Design review of a minibinder against DNAJC24

The target is DNAJC24 isoform 5 from Catarrhini, possibly a single domain of it: MMAVEQMPKKDWYSILGADPSANISDLKQKYQKLILMYHPDKQSTDVPAGTVEECVQKFIEIDQAWKILGNEETKREYDLQRCGS

The starting design is a 92-residue minibinder: QQKEQDDEEDQQEEIKEEALTVVFFARQLIRKLRKNKGNVSEKDKKIVKSLYEKAKEFYAKIIENGNPGDAKKKLEDILEELKEFIKELESD

Predicted starting complex, target first:
Amino acid sequence: MMAVEQMPKKDWYSILGADPSANISDLKQKYQKLILMYHPDKQSTDVPAGTVEECVQKFIEIDQAWKILGNEETKREYDLQRCGS
Amino acid sequence: QQKEQDDEEDQQEEIKEEALTVVFFARQLIRKLRKNKGNVSEKDKKIVKSLYEKAKEFYAKIIENGNPGDAKKKLEDILEELKEFIKELESD
Repeated sequence: MMAVEQMPKKDWYSILGADPSANISDLKQKYQKLILMYHPDKQSTDVPAGTVEECVQKFIEIDQAWKILGNEETKREYDLQRCGS
Repeated sequence: QQKEQDDEEDQQEEIKEEALTVVFFARQLIRKLRKNKGNVSEKDKKIVKSLYEKAKEFYAKIIENGNPGDAKKKLEDILEELKEFIKELESD
């Protein structure tokens, strides 16, 4: 682990609620479960705990995490940066 | 080859669901902020703009897929609504 200026408080694995050792199939399931949690077709009477603004922010973060972790090449690059090797 | 086609179908379906989620959030956010039009913070304006940029990303993906379904029209409608709402927020 290198000392960088400031890494995000959460890494992309924690944003998806996944173990860093998870494979892409597991990460996809985590991502889909999170997206469904916010999807209107579930007929949820309310968004979880937060305001609409907070839910939008989390959705953007979840999408960004999946952009990185949902592709083998970008995931590999991210994992290398995390280890500092 | 067959695995590659299956992956493309999964990706197209995922993009459609993401687009519908963006449309839902945009509608809710605009509705809420219009009710409090005089009290929209700079943080909230940035969130609206970030969602607009995200919607543009998903729209680009939708039109590239060749079978966008309802998601294309809904994204077009919401992009137009977001653009107009941002103008409202900035003209104040």

The target site is mostly helical. It has a hydrophobic middle around Tyr38, Val56 and Phe59, a loop carrying His39 and Pro40, and charged borders that include Lys28, Glu53, Asp63 and Lys67. The binder meets it with helices 1 and 2. All structures and binding outcomes here are computed predictions, and none was measured in an assay. Each step mutates the parent sequence, meaning the best binder so far, and is compared with it.

Step 1. S50D with L51T is predicted to be harmful. In helix 2 of the parent sequence, Ser50 grazes target Ile60 and Leu51 rests against target Val56. The variant cannot be placed on the target with confidence. A charge and a shorter, polar side chain probably suit this hydrophobic patch poorly, though their effects cannot be separated. Neither is kept.

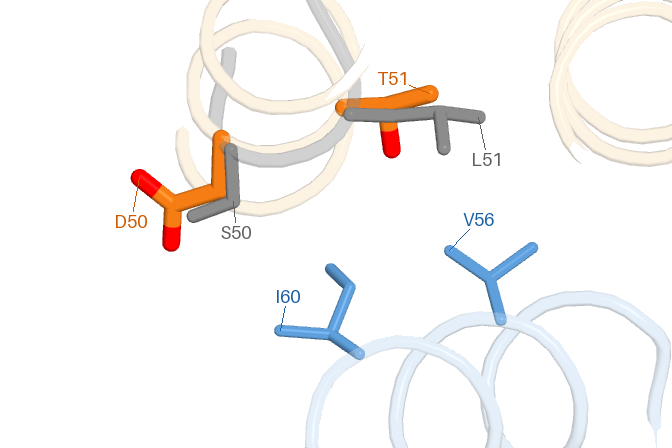
S50D and L51T overlaid on the earlier pose near target Val56 and Ile60, with old side chains gray, new ones orange and target residues blue. Throughout, dashed lines are the polar contacts of just the one model drawn; the text follows the consensus of the predictions, so the two can differ.

Step 2. Together, D10E, F24Y and F25L are predicted to be helpful. All lie in helix 1. Binder Phe25 touched target Tyr38, Cys55, Val56 and Phe59, of which Leu25 retains only Phe59. Binder Tyr24 keeps a ring on target Pro40, while Glu10 has no stable partner where Asp10 brushed target Lys28. Elsewhere, binder Glu14 gains packing against target Gln32, and binder Thr21 against target Ile35, so the smaller leucine may let the helix settle better. All three mutations enter the parent sequence.

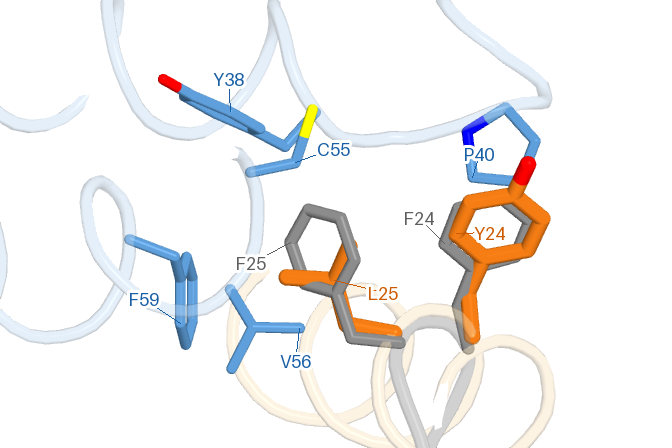
F25L and F24Y with target Tyr38, Pro40, Cys55, Val56 and Phe59.

Step 3. S50W, E57D and F58K are predicted to be harmless, with no net gain. Binder Trp50 spreads over target Phe59, Ile60 and Asp63. However, the shorter Asp57 loses the salt bridge to target Lys67, and Lys58 gives up the phenylalanine's contact with target Phe59 and Asp63. Other contacts also lapse, including binder Lys54's packing against target Asp63. Gains and losses plausibly cancel, and the parent sequence stands.

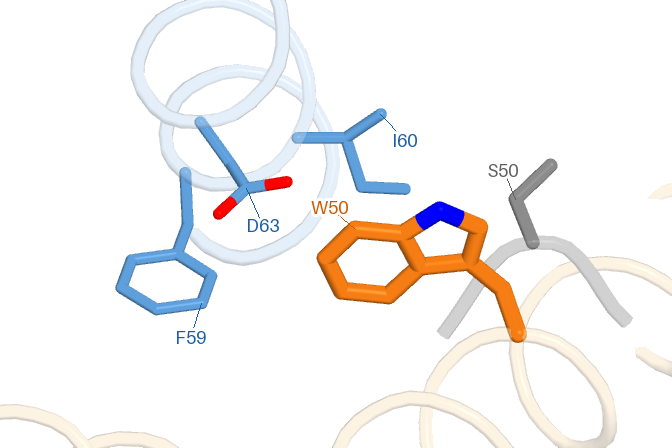
S50W with target Phe59, Ile60 and Asp63.

Step 4. The pair E14P and L20A is predicted to be neutral. Binder Glu14 made a salt bridge to target Lys28 and a hydrogen bond to target Gln32, whereas proline leans on target Tyr31. Binder Ala20 sits against target His39, which leucine only skimmed, but binder Thr21 loses target Ile35. This looks like an even trade, and it is not carried forward.

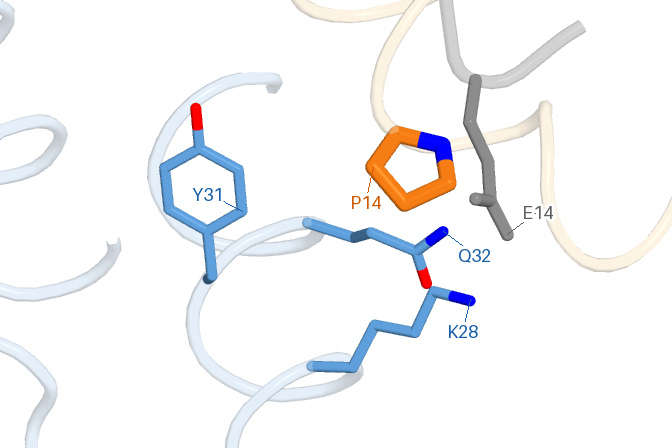
E14P with target Lys28, Tyr31 and Gln32.

Step 5. Combining T21Y, Y24I and L29W is predicted to be severely harmful. In the parent sequence, Thr21 fits among target Ile35, Tyr38 and Phe59, Tyr24 covers target Pro40, and Leu29 meets target Val52 and Glu53. No reliable pose emerges for the variant. Crowding by the new rings is a reasonable guess, as is loss of the ring at 24. The set is dropped.

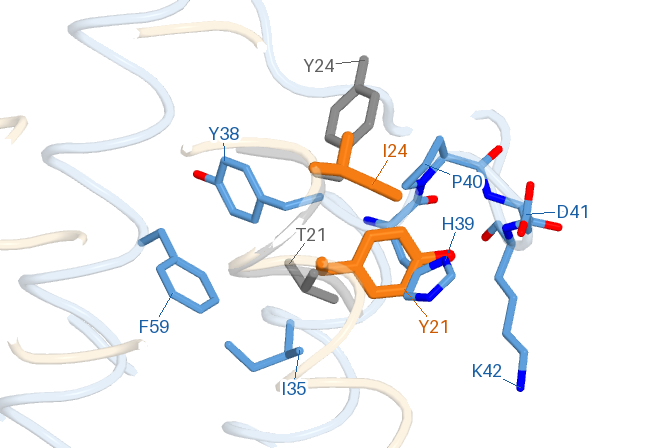
T21Y and Y24I overlaid on the earlier pose, with target residues including Ile35, Tyr38, Pro40 and Phe59.

Step 6. For T21H with V22Y, the predicted effect is very harmful. Binder Thr21 and Val22 both present small side chains to target Phe59, and with rings in their place the complex is no longer modelled confidently. Taken with step 5, this suggests limited room beneath this turn of helix 1, although neither step isolates position 21. The parent sequence is retained.

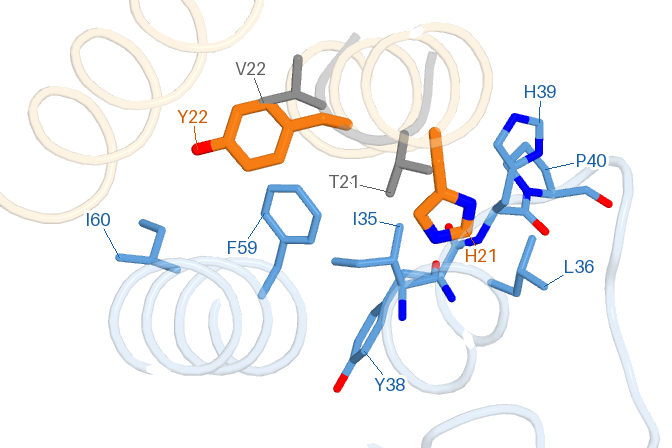
T21H and V22Y overlaid on the earlier pose, with target residues including Ile35, Tyr38, His39 and Phe59.

Step 7. L20Q and T21I are predicted to be helpful as a pair. Where leucine hardly reached target His39, binder Gln20 lies against it and forms a hydrogen bond. Binder Ile21 keeps threonine's contacts with target Ile35, Tyr38 and Phe59 and adds His39. Isoleucine is branched like threonine but longer and nonpolar, which probably fills this hollow better. Although binder Glu14 stops packing against target Gln32, and binder Val22 against target Phe59, both mutations are adopted.

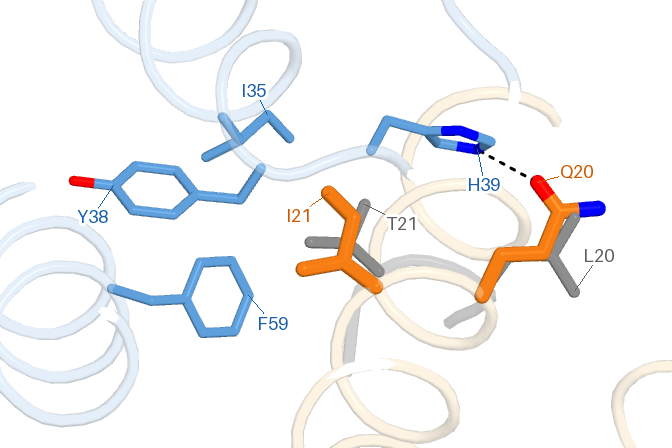
T21I and L20Q with target Ile35, Tyr38, His39 and Phe59.

Step 8. The set K3H, E4S and E14M is predicted to be helpful. Binder positions 3 and 4 have no lasting target contact before or after. Binder Glu14 by now packs only against target Tyr31, while Met14 also reaches target Gln32 and Trp66. A flexible, nonpolar chain suits those aromatic neighbours and is the likeliest explanation, though it is not tested alone. All three join the parent sequence.

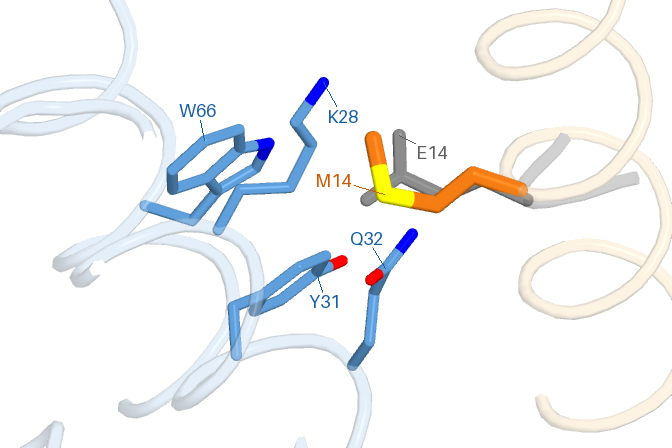
E14M with target Lys28, Tyr31, Gln32 and Trp66.

Step 9. M14Q, Y24P and K43L are predicted to be harmful in combination. Binder Gln14 holds target Tyr31 and hydrogen-bonds to target Gln32, but loses Trp66. Binder Pro24 gives up target Pro40 and may also strain helix 1. Position 43, in helix 2, only brushes target Gln57 either way. Renewed contact between binder Val22 and target Phe59 apparently does not compensate, and the variant is set aside.

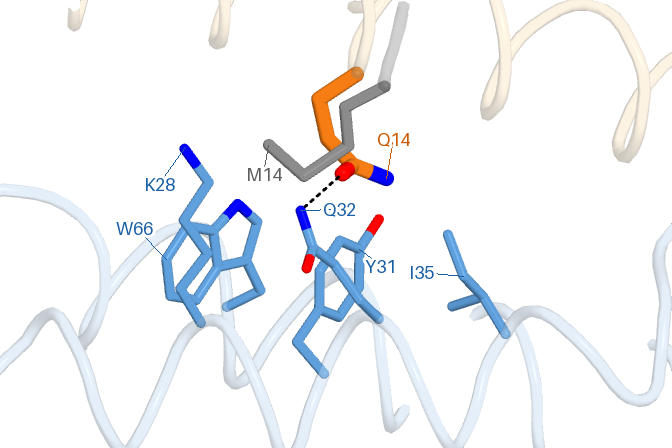
M14Q with target Lys28, Tyr31, Gln32, Ile35 and Trp66.

Step 10. Q5H plus Y24H is predicted to be harmless. Binder position 5 has no steady partner with either side chain, and His24 lies on target Pro40 as tyrosine did. A smaller flat ring seems sufficient to cover the proline. With nothing gained, the parent sequence stays.

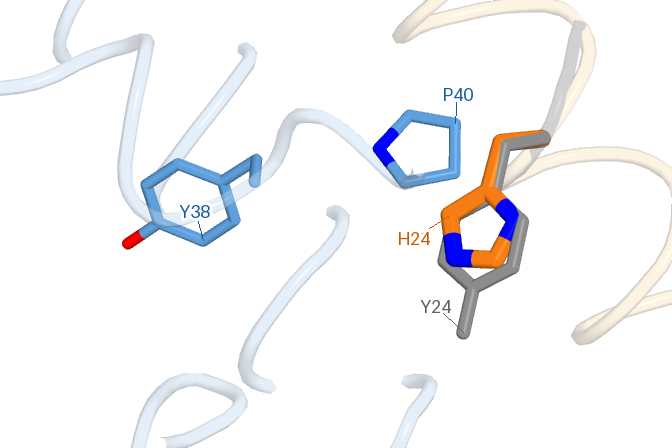
Y24H with target Tyr38 and Pro40.

Step 11. With Q20E and Y24H, the predicted effect is neutral. Binder Glu20 reproduces glutamine's packing and hydrogen bond with target His39, and binder His24 again covers target Pro40. Reach and hydrogen bonding may matter more than charge at position 20. Neither mutation is taken up.

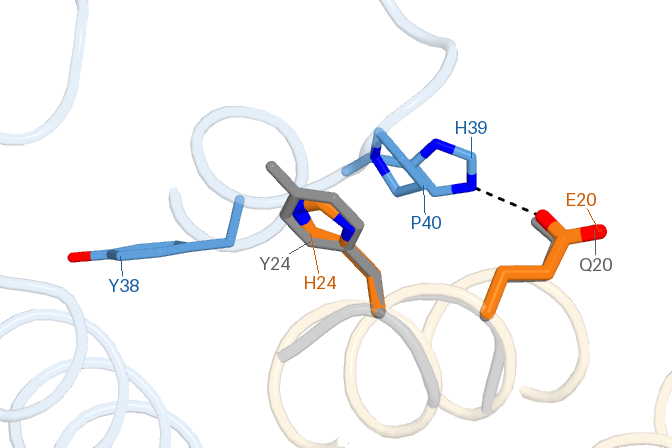
Q20E and Y24H with target Tyr38, His39 and Pro40.

Step 12. Introducing I21V, L25F and K54N is predicted to be harmful. The shorter binder Val21 loses target Ile35, and Asn54 replaces a salt bridge to target Asp63 with a hydrogen bond. Binder Phe25 adds target Tyr38 and Cys55 to the Val56 and Phe59 that leucine touched, and binder Val22 regains target Phe59. As in step 2, broader contact at 25 does not accompany a better prediction, but the cause could lie with any of the mutations. All are discarded.

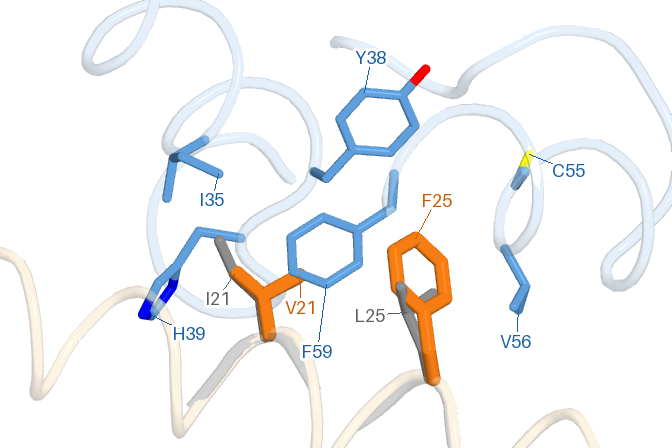
I21V and L25F with target Ile35, Tyr38, His39, Cys55, Val56 and Phe59.

Step 13. E18Q, V22T and G69E are predicted to be harmless overall. Binder Gln18 keeps the hydrogen bond to target Tyr31 and removes a negative charge near target Asp63, but no longer packs against the tyrosine. Binder Thr22 skims target Phe59 as valine did, and position 69 in helix 3 makes no stable target contact. Relieving the like-charge pairing brings no evident benefit here, so the parent sequence is unchanged.

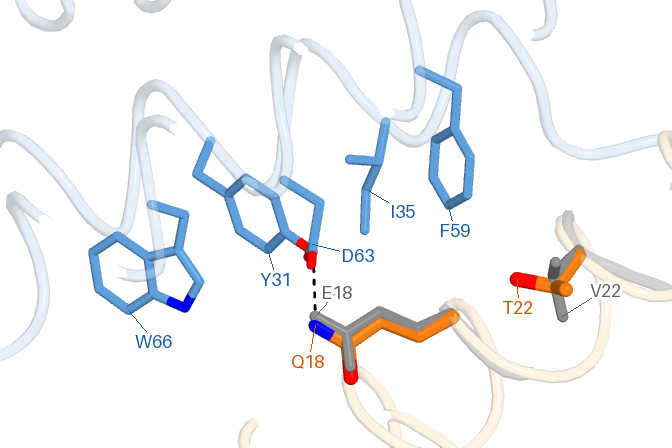
E18Q and V22T with target Tyr31, Ile35, Phe59, Asp63 and Trp66.

Step 14. The prediction for K32Y with K54T is neutral. Binder Tyr32 still lies against target Val52 and Glu53, without lysine's salt bridge to the latter. Binder Thr54 loses the salt bridge to target Asp63 but also removes a positive charge near target Lys67. Binder Leu29 picks up target Val56, and binder Asp44 packs against target Glu53. Both salt bridges appear replaceable in this setting, though the mutations are not kept.

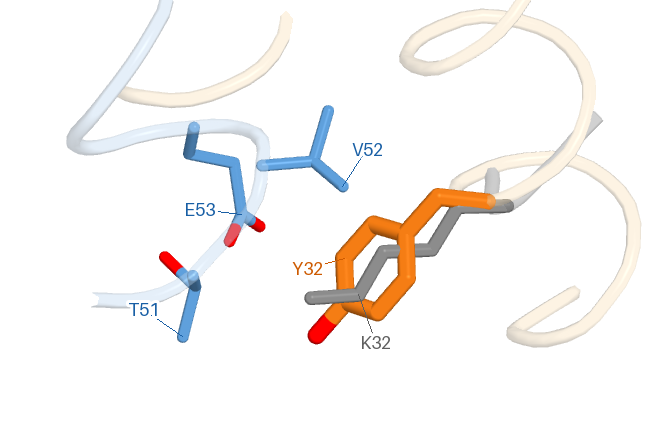
K32Y with target Thr51, Val52 and Glu53.

Step 15. Q20N, Y24W and L51K are predicted to be strongly harmful. The variant's placement is uncertain, so only the old contacts offer clues. Binder Leu51 covered target Val56 and Ile60, where burying a lysine would probably be costly. Binder Asn20 might also fall short of target His39, and Trp24 might be too bulky beside target Pro40. The parent sequence remains.

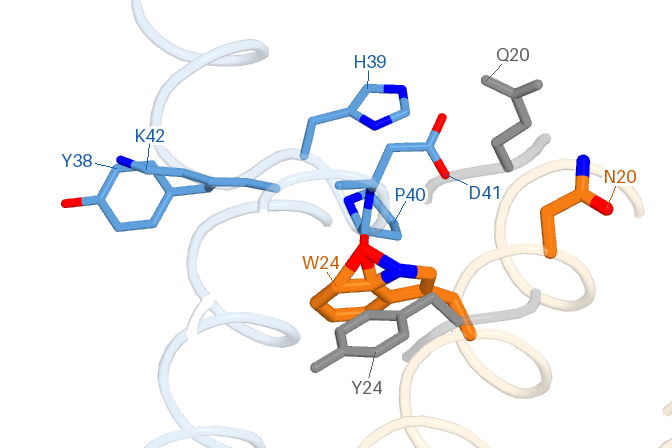
Y24W and Q20N with target Tyr38, His39, Pro40, Asp41 and Lys42.

Step 16. Made together, Y24I, D44R and K54Y are predicted to be very harmful. Binder Ile24 still touches target Pro40, Arg44 turns a like-charge pairing with target Glu53 into a salt bridge, and Tyr54 covers target Phe59, Ile60 and Asp63, trading its salt bridge for a hydrogen bond. Meanwhile binder Gln28, Leu51 and Phe58 lose target Val52, Ile60 and Asp63, respectively. Tyrosine may displace its neighbours, but the contacts do not explain so large a decline. None is carried forward.

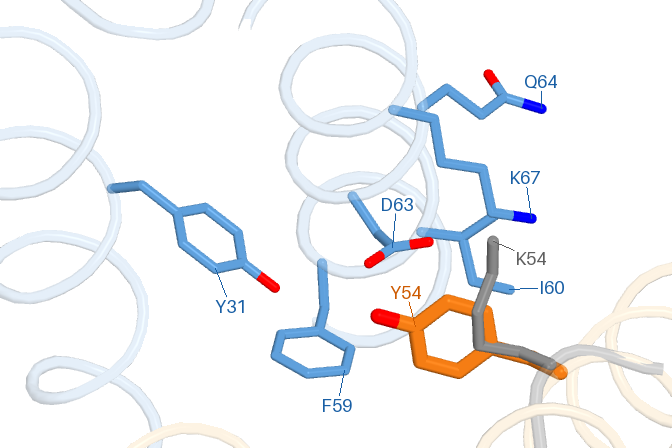
K54Y with target Tyr31, Phe59, Ile60, Asp63, Gln64 and Lys67.

Step 17. The combination of L25Q, I47Y and F58Y is predicted to be severely harmful. In the parent sequence, Leu25 meets target Val56 and Phe59, Ile47 meets target Glu53, Val56 and Gln57, and Phe58 meets target Phe59 and Asp63. The variant yields no trustworthy pose. Added polarity in the hydrophobic middle, or extra bulk at 47, could be responsible. These mutations are left out.

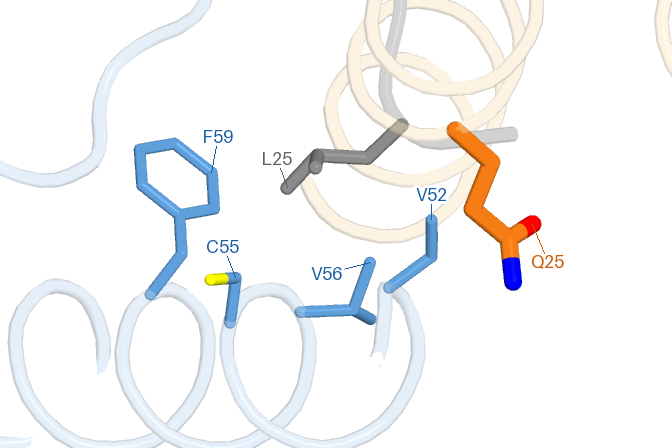
L25Q with target Val52, Cys55, Val56 and Phe59.

The best design is the one from step 8, carrying K3H, E4S, D10E, E14M, L20Q, T21I, F24Y and F25L. It is predicted to be far better than the start, and its interface is modelled with confidence.

Its sequence is: QQHSQDDEEEQQEMIKEEAQIVVYLARQLIRKLRKNKGNVSEKDKKIVKSLYEKAKEFYAKIIENGNPGDAKKKLEDILEELKEFIKELESD

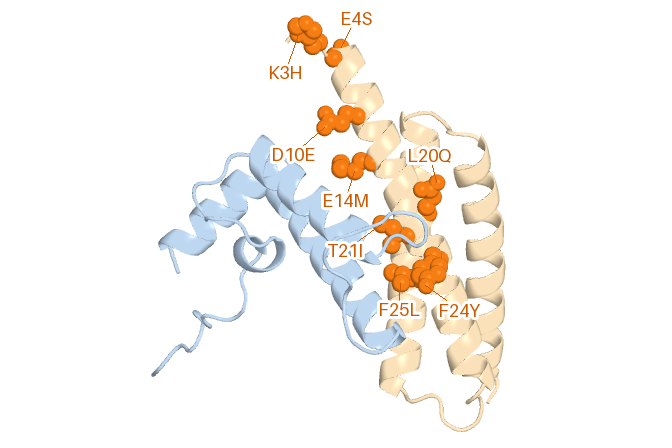
The whole final complex, with the target pale blue, the binder pale orange and side chains that differ from the start as orange spheres.

Against this target, the predictions favor medium-sized aliphatic side chains at the centre of the interface: binder Ile21 among target Ile35, Tyr38, His39 and Phe59, binder Leu25 on target Val56 and Phe59, and binder Leu51 on target Val56 and Ile60. Binder Ile47 and Phe58 extend that surface. Around it they favor methionine at 14 for target Tyr31 and Trp66, glutamine or glutamate at 20 for target His39, and a modest ring such as tyrosine or histidine at 24 for target Pro40. The salt bridges from binder positions 32, 54 and 57 appear less important, since variants lacking them hold level when other packing is gained.

Because every mutation came with others, the warnings are inferences. The predictions favor avoiding rings at binder positions 21 and 22, polar or charged residues at 25 and 51, and phenylalanine at 25. At 24, proline, isoleucine and tryptophan occur only in variants predicted to be worse. Above all, they favor a close nonpolar fit around target Val56 and Phe59 over added bulk.